# Nanobody mutations against a dinitrogenase iron-molybdenum cofactor biosynthesis domain-containing protein

Bacterial target: MKIFIAGKGKSLNEMVDDRFARCGYFVTYDTEKRDIVSFEENPYKEGTGGVGVKVANYIINNGFEAAIGPEPGPNSANILKEAGIKVYVFHGHIQDAVESFLKENEK

Starting nanobody, numbered sequentially along the chain: QVQLQESGGGLVQAGGSLRLSCAASGSISGKRFDGWYRQAPGKEREFVATIFSSGSTDYADSVKGRFTISRDNAKNTVYLQMNSLKPEDTAVYYCAVYLLVRGERLLLKEYWGQGTQVTVSS

A model of the two together, with the target as the first chain:
Amino acid sequence: MKIFIAGKGKSLNEMVDDRFARCGYFVTYDTEKRDIVSFEENPYKEGTGGVGVKVANYIINNGFEAAIGPEPGPNSANILKEAGIKVYVFHGHIQDAVESFLKENEK
Amino acid sequence: QVQLQESGGGLVQAGGSLRLSCAASGSISGKRFDGWYRQAPGKEREFVATIFSSGSTDYADSVKGRFTISRDNAKNTVYLQMNSLKPEDTAVYYCAVYLLVRGERLLLKEYWGQGTQVTVSS
């Protein structure tokens, strides 16, 4: 399954960002491949037009089944909850976030 | 498909109030969120307010305490009550409706109105 990670940078040694919808990078982890398949610079991070909605839209419409990041703002949190996409709150390196997620989900 | 019609814009003095309406028509099913956005000349469109299917709300910091979003499900209409208006509130106001739709896959569909002008004179 595909997991969204709100990343600060484009390396496993970078941190999970402290902002969900304004994170530096959209990180895609594939649990079947057991690998990060992409780092994409967040095109919405400096916008004014409902960034939380836009990032939730990205997560839903790209088929992510879960997300890892800081506590999301109200727009992202509510939309993802309605979509049944759980946000795993994590503070630390992206590598450790992936390992923590896999242990919790026995993968 | 969903069609949106905004109304209630106009010219108002600073300190005044205005109520915008957005009537939705067409096939609406599933989980629904409604929002208001605004765009001043030469600026990016910015978020104003959201009301979720639960009825909970979120506001931009610049409008908190002055604007109230609400929804009348029986009339299929969303409102924006704007109080204590300032010249910087001058913009075209757009309503948006978001639908969480389940088909072959889950999608969040987005619909926009054509906008209504709000002008606040000093």
């Amino acid at each position: 399954m595909k997991i969204f990670i709100a990343g600060k940078g484009k390396s496993l040694n970078e941190m999970v960002d402290d902002r969900f919808a304004r994170c530096g990078y959209f990180v895609t982890y594939d649990t079947e491949k057991r690998d990060i398949v992409s780092f994409e610079e967040n095109p919405y991070k400096e916008g004014t037009g409902g960034v939380g909605v836009k990032v939730a839209n990205y997560i839903i419409n790209n088929g992510f089944e879960a997300a890892i990041g800081p506590e999301p703002g109200p727009n992202s949190a509510n939309i993802l909850k309605e979509a049944g996409i759980k946000v795993y709150v994590f503070h630390g390196h992206i590598q450790d976030a992936v390992e923590s997620f896999l242990k919790e989900n026995e993968k | 498909q969903v069609q949106l019609q905004e109304s209630g814009g106009g010219l108002v003095q600073a300190g005044g109030s205005l109520r915008l309406s957005c009537a939705a028509s067409g096939s609406i099913s599933g989980k629904r969120f409604d929002g208001w956005y605004r765009q001043a000349p030469g600026k990016e469109r910015e978020f104003v307010a959201t009301i979720f299917s639960s009825g909970s709300t979120d506001y931009a910091d610049s409008v908190k305490g002055r604007f109230t979003i609400s929804r009348d499900n029986a009339k299929n209409t969303v409102y924006l009550q704007m109080n204590s208006l300032k010249p910087e509130d001058t913009a075209v106001y757009y309503c948006a409706v978001y639908l969480l739709v389940r088909g072959e896959r889950l999608l969040l569909k987005e619909y926009w109105g054509q906008g209504t002008q709000v002008t606040v004179s000093s």

All structures and effects below come from computational prediction, and real binding may differ.

## F33Y

Binder Phe33, in CDR1, rests against target Ile79 and Glu82. Changing it to tyrosine is predicted to diminish binding sharply. The mutant cannot be placed reliably on the target, perhaps because the added hydroxyl finds no room or partner near Ile79.

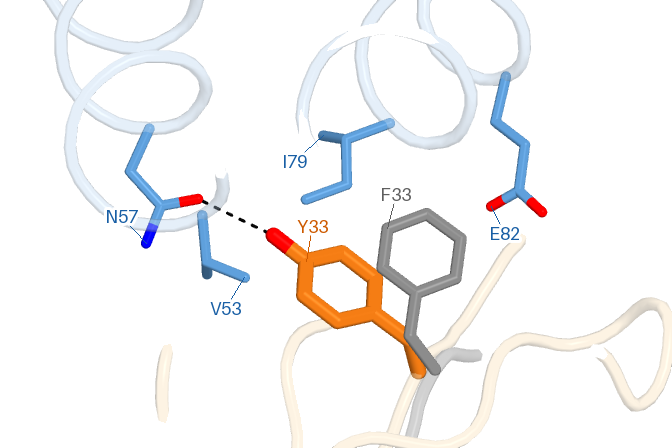
F33Y near target Val53, Asn57, Ile79 and Glu82, with the old side chain gray, the new one orange and target residues blue. Only one of the repeated predictions is pictured each time, with dashes for its possible hydrogen bonds; the description keeps to bonds found in a majority of the models.

## F33G

Glycine removes the same ring from its place against target Ile79 and Glu82. Predicted binding is far weaker, again without a dependable pose. Together, these mutants suggest that the site needs nonpolar bulk of a closely matched shape.

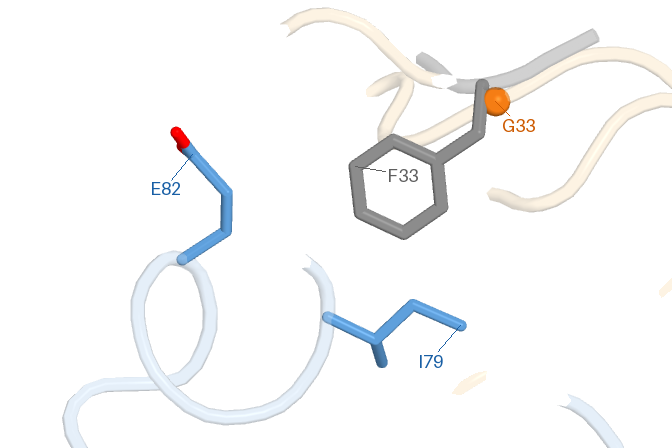
F33G beside target Ile79 and Glu82.

## S56I

Binder Ser56, in CDR2, only grazes target Asn78. With isoleucine, predicted affinity rises, and this mutant becomes the parent sequence. Ile56 also just brushes Asn78, so the gain may be indirect. Binder Phe52 shifts from target Asn75 to Ile79, Phe33 leaves Glu82, and binder Lys31 and Glu44 gain backbone partners for hydrogen bonds at target Glu82 and Thr48, respectively.

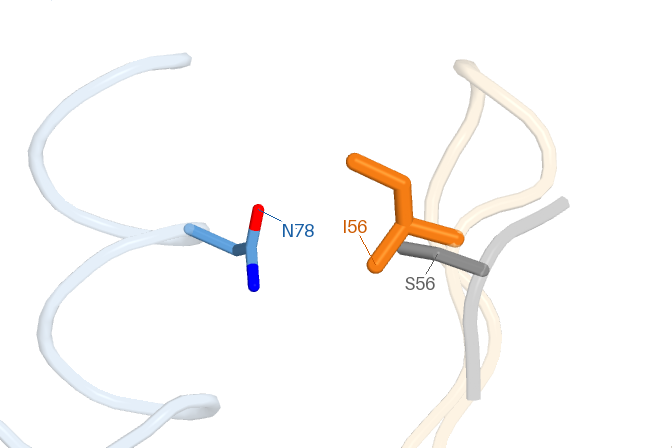
S56I beside target Asn78.

## I56S and K109Y

Binder Ile56, lightly touching target Asn78, reverts to serine, while Lys109, a CDR3 residue with no stable target contact, becomes tyrosine. The mutant is expected to be a weaker binder. Tyr109 finds no lasting partner, and framework hydrogen bonds to target Thr48 and Gly49 disappear. The reversion alone could explain the decline, leaving the effect of K109Y unclear.

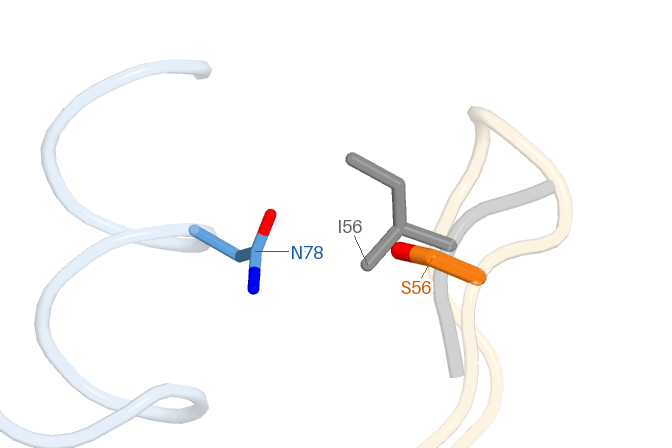
I56S beside target Asn78.

## I56V and L106F

Valine shortens binder Ile56 near target Asn78, and phenylalanine replaces CDR3 Leu106, which lies against target Ile60 and Ala83. Predicted affinity falls. Val56 still skims Asn78, but Phe106 retains only Ala83, and binder Arg45 loses its backbone hydrogen bond to target Gly49. A flat ring may fit here less well than leucine, though either mutation could be responsible.

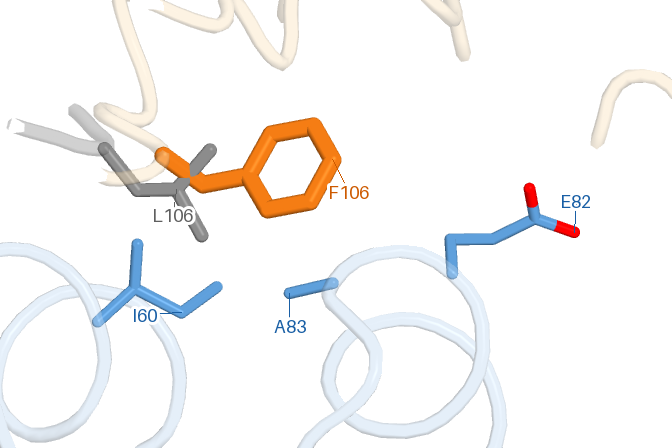
L106F near target Ile60, Glu82 and Ala83.

## L100K and L108A

These mutations replace two CDR3 leucines. Leu100 contacts target Ile60, Glu82 and Ala83, while Leu108 meets Asn57 and Ile60 and hydrogen-bonds through its backbone to Asn57 and Asn61. Predicted binding is much weaker, and no credible pose emerges. Adding charge and removing bulk probably disrupt the nonpolar cover over Ile60, but their effects cannot be separated.

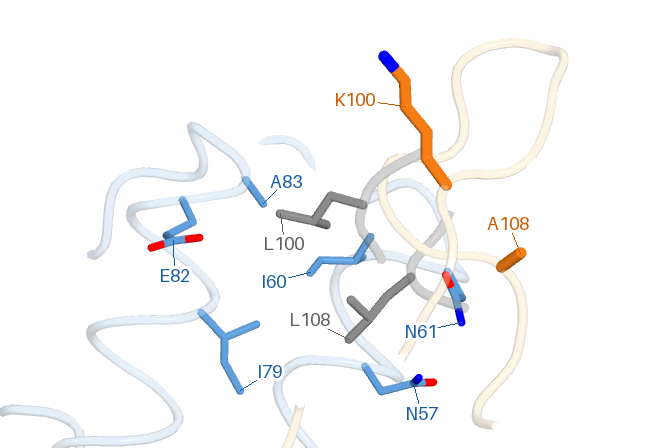
L100K and L108A, laid onto the parent's pose, near target Asn57, Ile60, Asn61, Ile79, Glu82 and Ala83.

## Y98F

Binder Tyr98, in CDR3, leans on target Val53, and phenylalanine removes just its hydroxyl. The change is predicted to diminish binding greatly, leaving the pose uncertain. The Val53 contact does not explain this, although the hydroxyl might help support the nanobody's own loop.

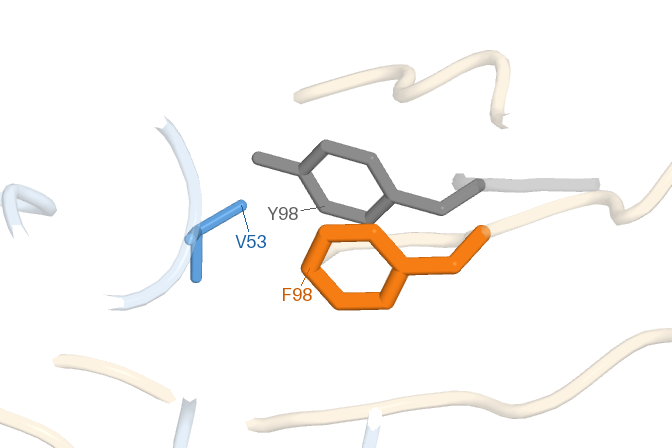
Y98F beside target Val53.

## Y98D and L106I

Aspartate replaces binder Tyr98 at target Val53, and isoleucine replaces Leu106 at target Ile60 and Ala83. This mutant is expected to be a far weaker binder and has no trustworthy pose. Given the sensitivity of Tyr98, its replacement may suffice to explain the loss, so little can be said about Ile106.

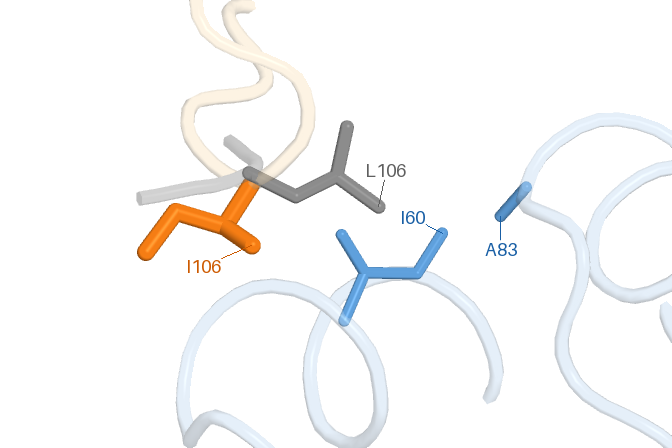
L106I, laid onto the parent's pose, near target Ile60 and Ala83.

## D58T

Binder Asp58, in CDR2, sits against target Pro74 and Asn75 and hydrogen-bonds to the latter. Threonine is predicted to boost binding and joins Ile56 in the parent sequence. It preserves those contacts, although binder Thr50 loses its hydrogen bond to Asn75. A compact, uncharged side chain plausibly suits the nonpolar proline ring better than a carboxylate.

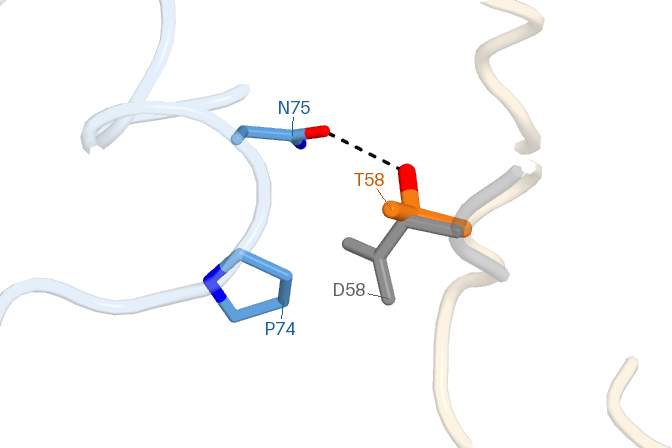
D58T beside target Pro74 and Asn75.

## T58V and L108V

Valine replaces both binder Thr58, which contacts target Pro74 and hydrogen-bonds to Asn75, and Leu108, which lies against target Asn57 and Ile60 with its backbone bonded to Asn61. Predicted binding is stronger, and both mutations enter the parent sequence.

Val58 still touches both target residues but lacks the hydroxyl to bond with Asn75, a role binder Thr50 resumes. Val108 keeps the leucine's contacts. Binder Phe33 now reaches target Val53, while Leu100 leaves Ile60. The surfaces may settle together better, but neither valine can be credited alone.

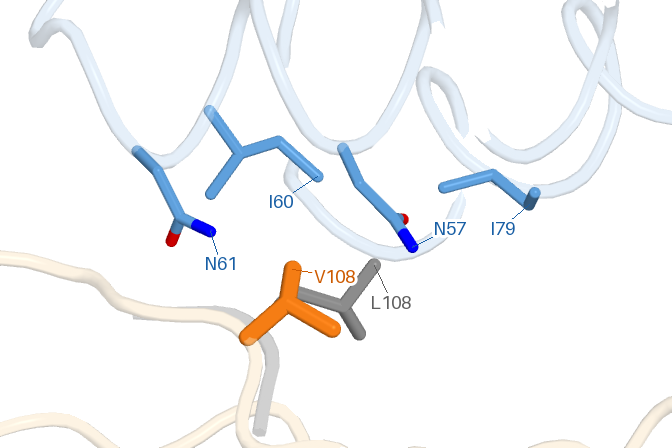
L108V near target Asn57, Ile60, Asn61 and Ile79.

## R105S

Binder Arg105, in CDR3, donates a hydrogen bond to the backbone of target Asn61. With serine, predicted affinity is essentially unchanged, and the parent sequence keeps arginine. Ser105 makes no persistent target contact, suggesting that the bond contributes little.

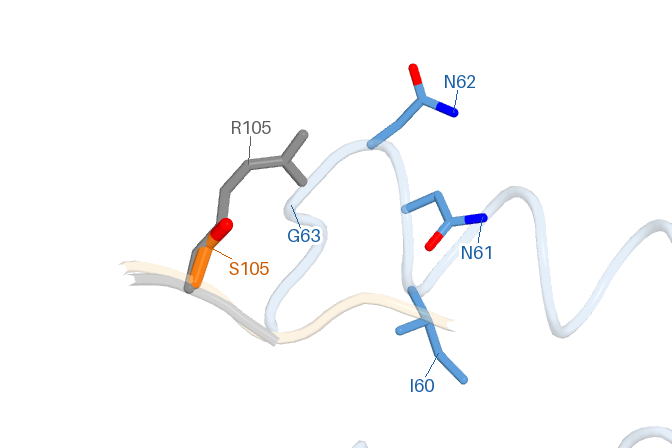
R105S near target Ile60, Asn61, Asn62 and Gly63.

## R105P

Proline now replaces the same arginine, the partner of the target Asn61 backbone. Predicted affinity falls. Pro105 makes only glancing contact with target Gly63, and binder Glu44 loses its bond to the target Thr48 backbone. Since serine is tolerated, proline's constraint on the loop is a likelier cause than the missing arginine.

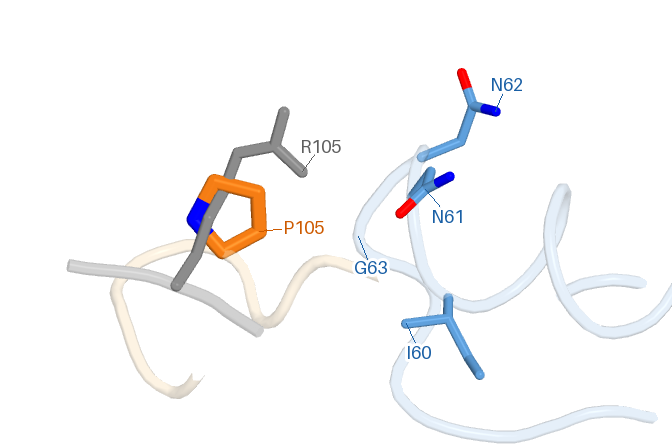
R105P near target Ile60, Asn61, Asn62 and Gly63.

## F52H

Binder Phe52, in CDR2, covers target Asn78 and Ile79. Histidine makes predicted binding far weaker, with no convincing placement on the target. Its smaller, more polar ring is probably a poor partner for Ile79.

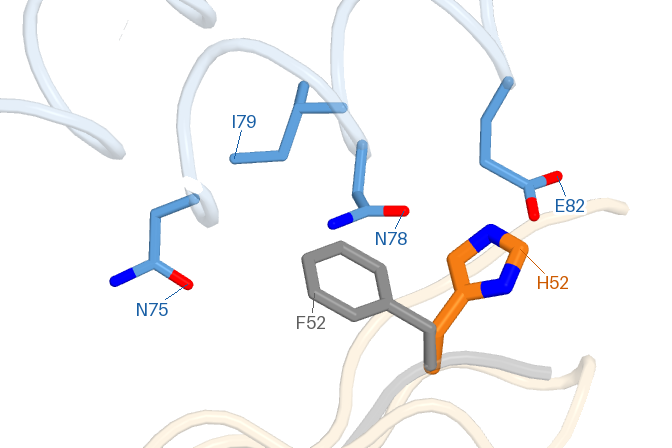
F52H, laid onto the parent's pose, near target Asn75, Asn78, Ile79 and Glu82.

## L100I

Isoleucine replaces binder Leu100, which now rests against target Glu82. Predicted binding holds steady, so leucine stays. Ile100 touches Ala83 as well as Glu82, and the position appears to accept either aliphatic shape.

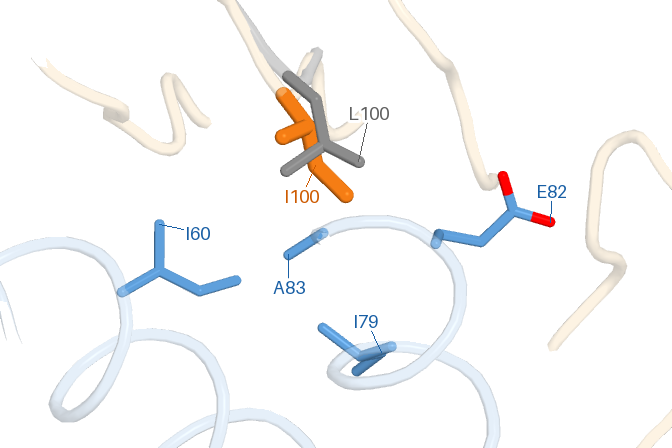
L100I near target Ile60, Ile79, Glu82 and Ala83.

## K31H and V58H

Histidine replaces CDR1 Lys31, which contacts target Glu82 and hydrogen-bonds to its backbone, and binder Val58, which meets target Pro74 and Asn75. The pair is predicted to diminish binding. His58 keeps both contacts, but His31 scarcely reaches Glu82, and binder Ile56 leaves target Asn78. New contacts from binder Phe52 to Asn75 and the Ser53 backbone to Glu82 apparently do not compensate. Lost charge at 31 or added bulk at 58 could be the cause.

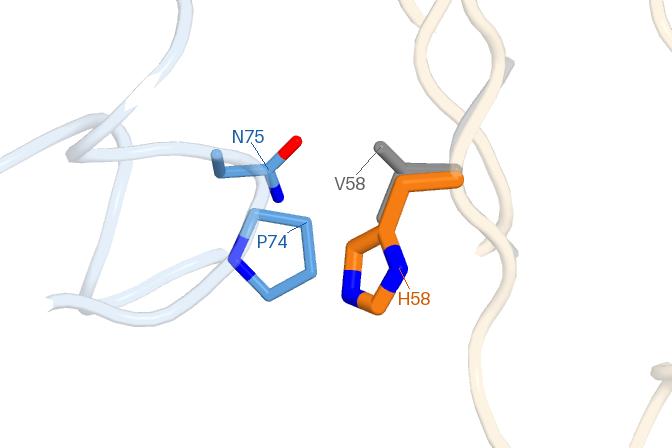
V58H beside target Pro74 and Asn75.

## V58R and L106F

Arginine replaces binder Val58 at target Pro74 and Asn75, and phenylalanine replaces Leu106 at target Ile60 and Ala83. Predicted affinity falls steeply. Arg58 retains only Pro74, and Phe106 again misses Ile60. Binder Phe47 and Thr50 also lose Asn75, and Glu44 loses its bond to the target Thr48 backbone. The long, charged arginine may unsettle the Asn75 region, though L106F could share responsibility.

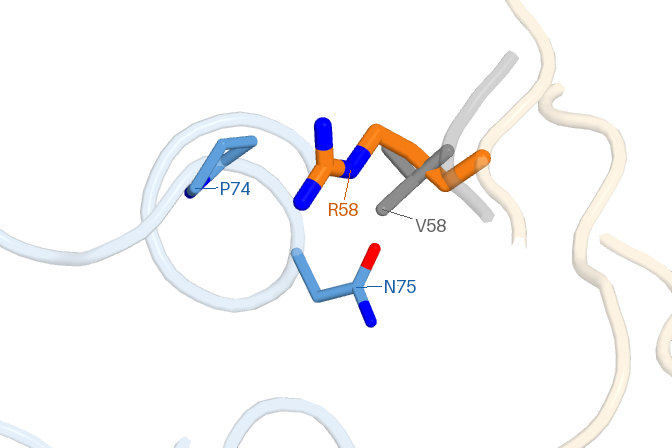
V58R beside target Pro74 and Asn75.

## The resulting design

The best design carries S56I, D58V and L108V. It has a confidently modelled interface and is expected to be a much stronger binder than the starting nanobody.

Final sequence: QVQLQESGGGLVQAGGSLRLSCAASGSISGKRFDGWYRQAPGKEREFVATIFSSGITVYADSVKGRFTISRDNAKNTVYLQMNSLKPEDTAVYYCAVYLLVRGERLLVKEYWGQGTQVTVSS

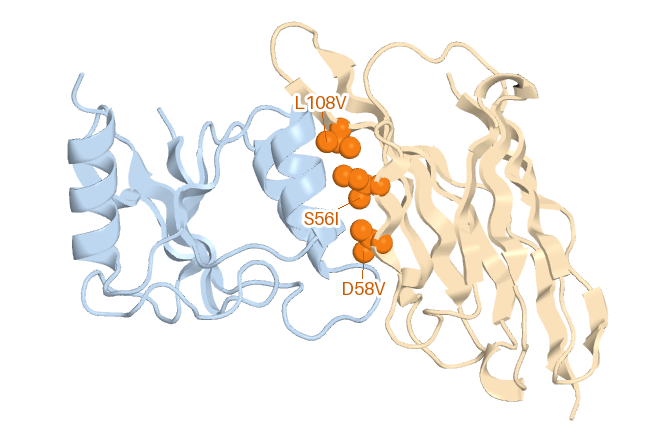
The final complex, with the target pale blue, the binder pale orange and side chains that differ from the start shown as orange spheres.

## What the predictions favor

The predictions favor a close, largely nonpolar fit against the target's helices. Binder Phe33 and Phe52 cover target Ile79, and Tyr98 meets Val53. Every substitution tried at these positions sharply weakens predicted binding, so keep both phenylalanines and the tyrosine with its hydroxyl.

Around them, aliphatic side chains are favored: Ile56 at target Asn78, a compact, neutral residue such as Val58 at Pro74 and Asn75, leucine or isoleucine at 100 beside Glu82, and Leu106 and Val108 at Ile60. Preserve the polar contacts too, with binder Lys31 and Ser53 at target Glu82, Thr50 at Asn75, and framework residues 44 to 47 along the target's Thr48 to Gly50 loop, although most were never mutated.

Binder position 105 accepts arginine or serine, but proline is disfavored. Be wary of large or charged residues at 58, histidine at 31, lysine at 100, phenylalanine at 106 and alanine at 108, remembering that most of this evidence comes from paired mutations.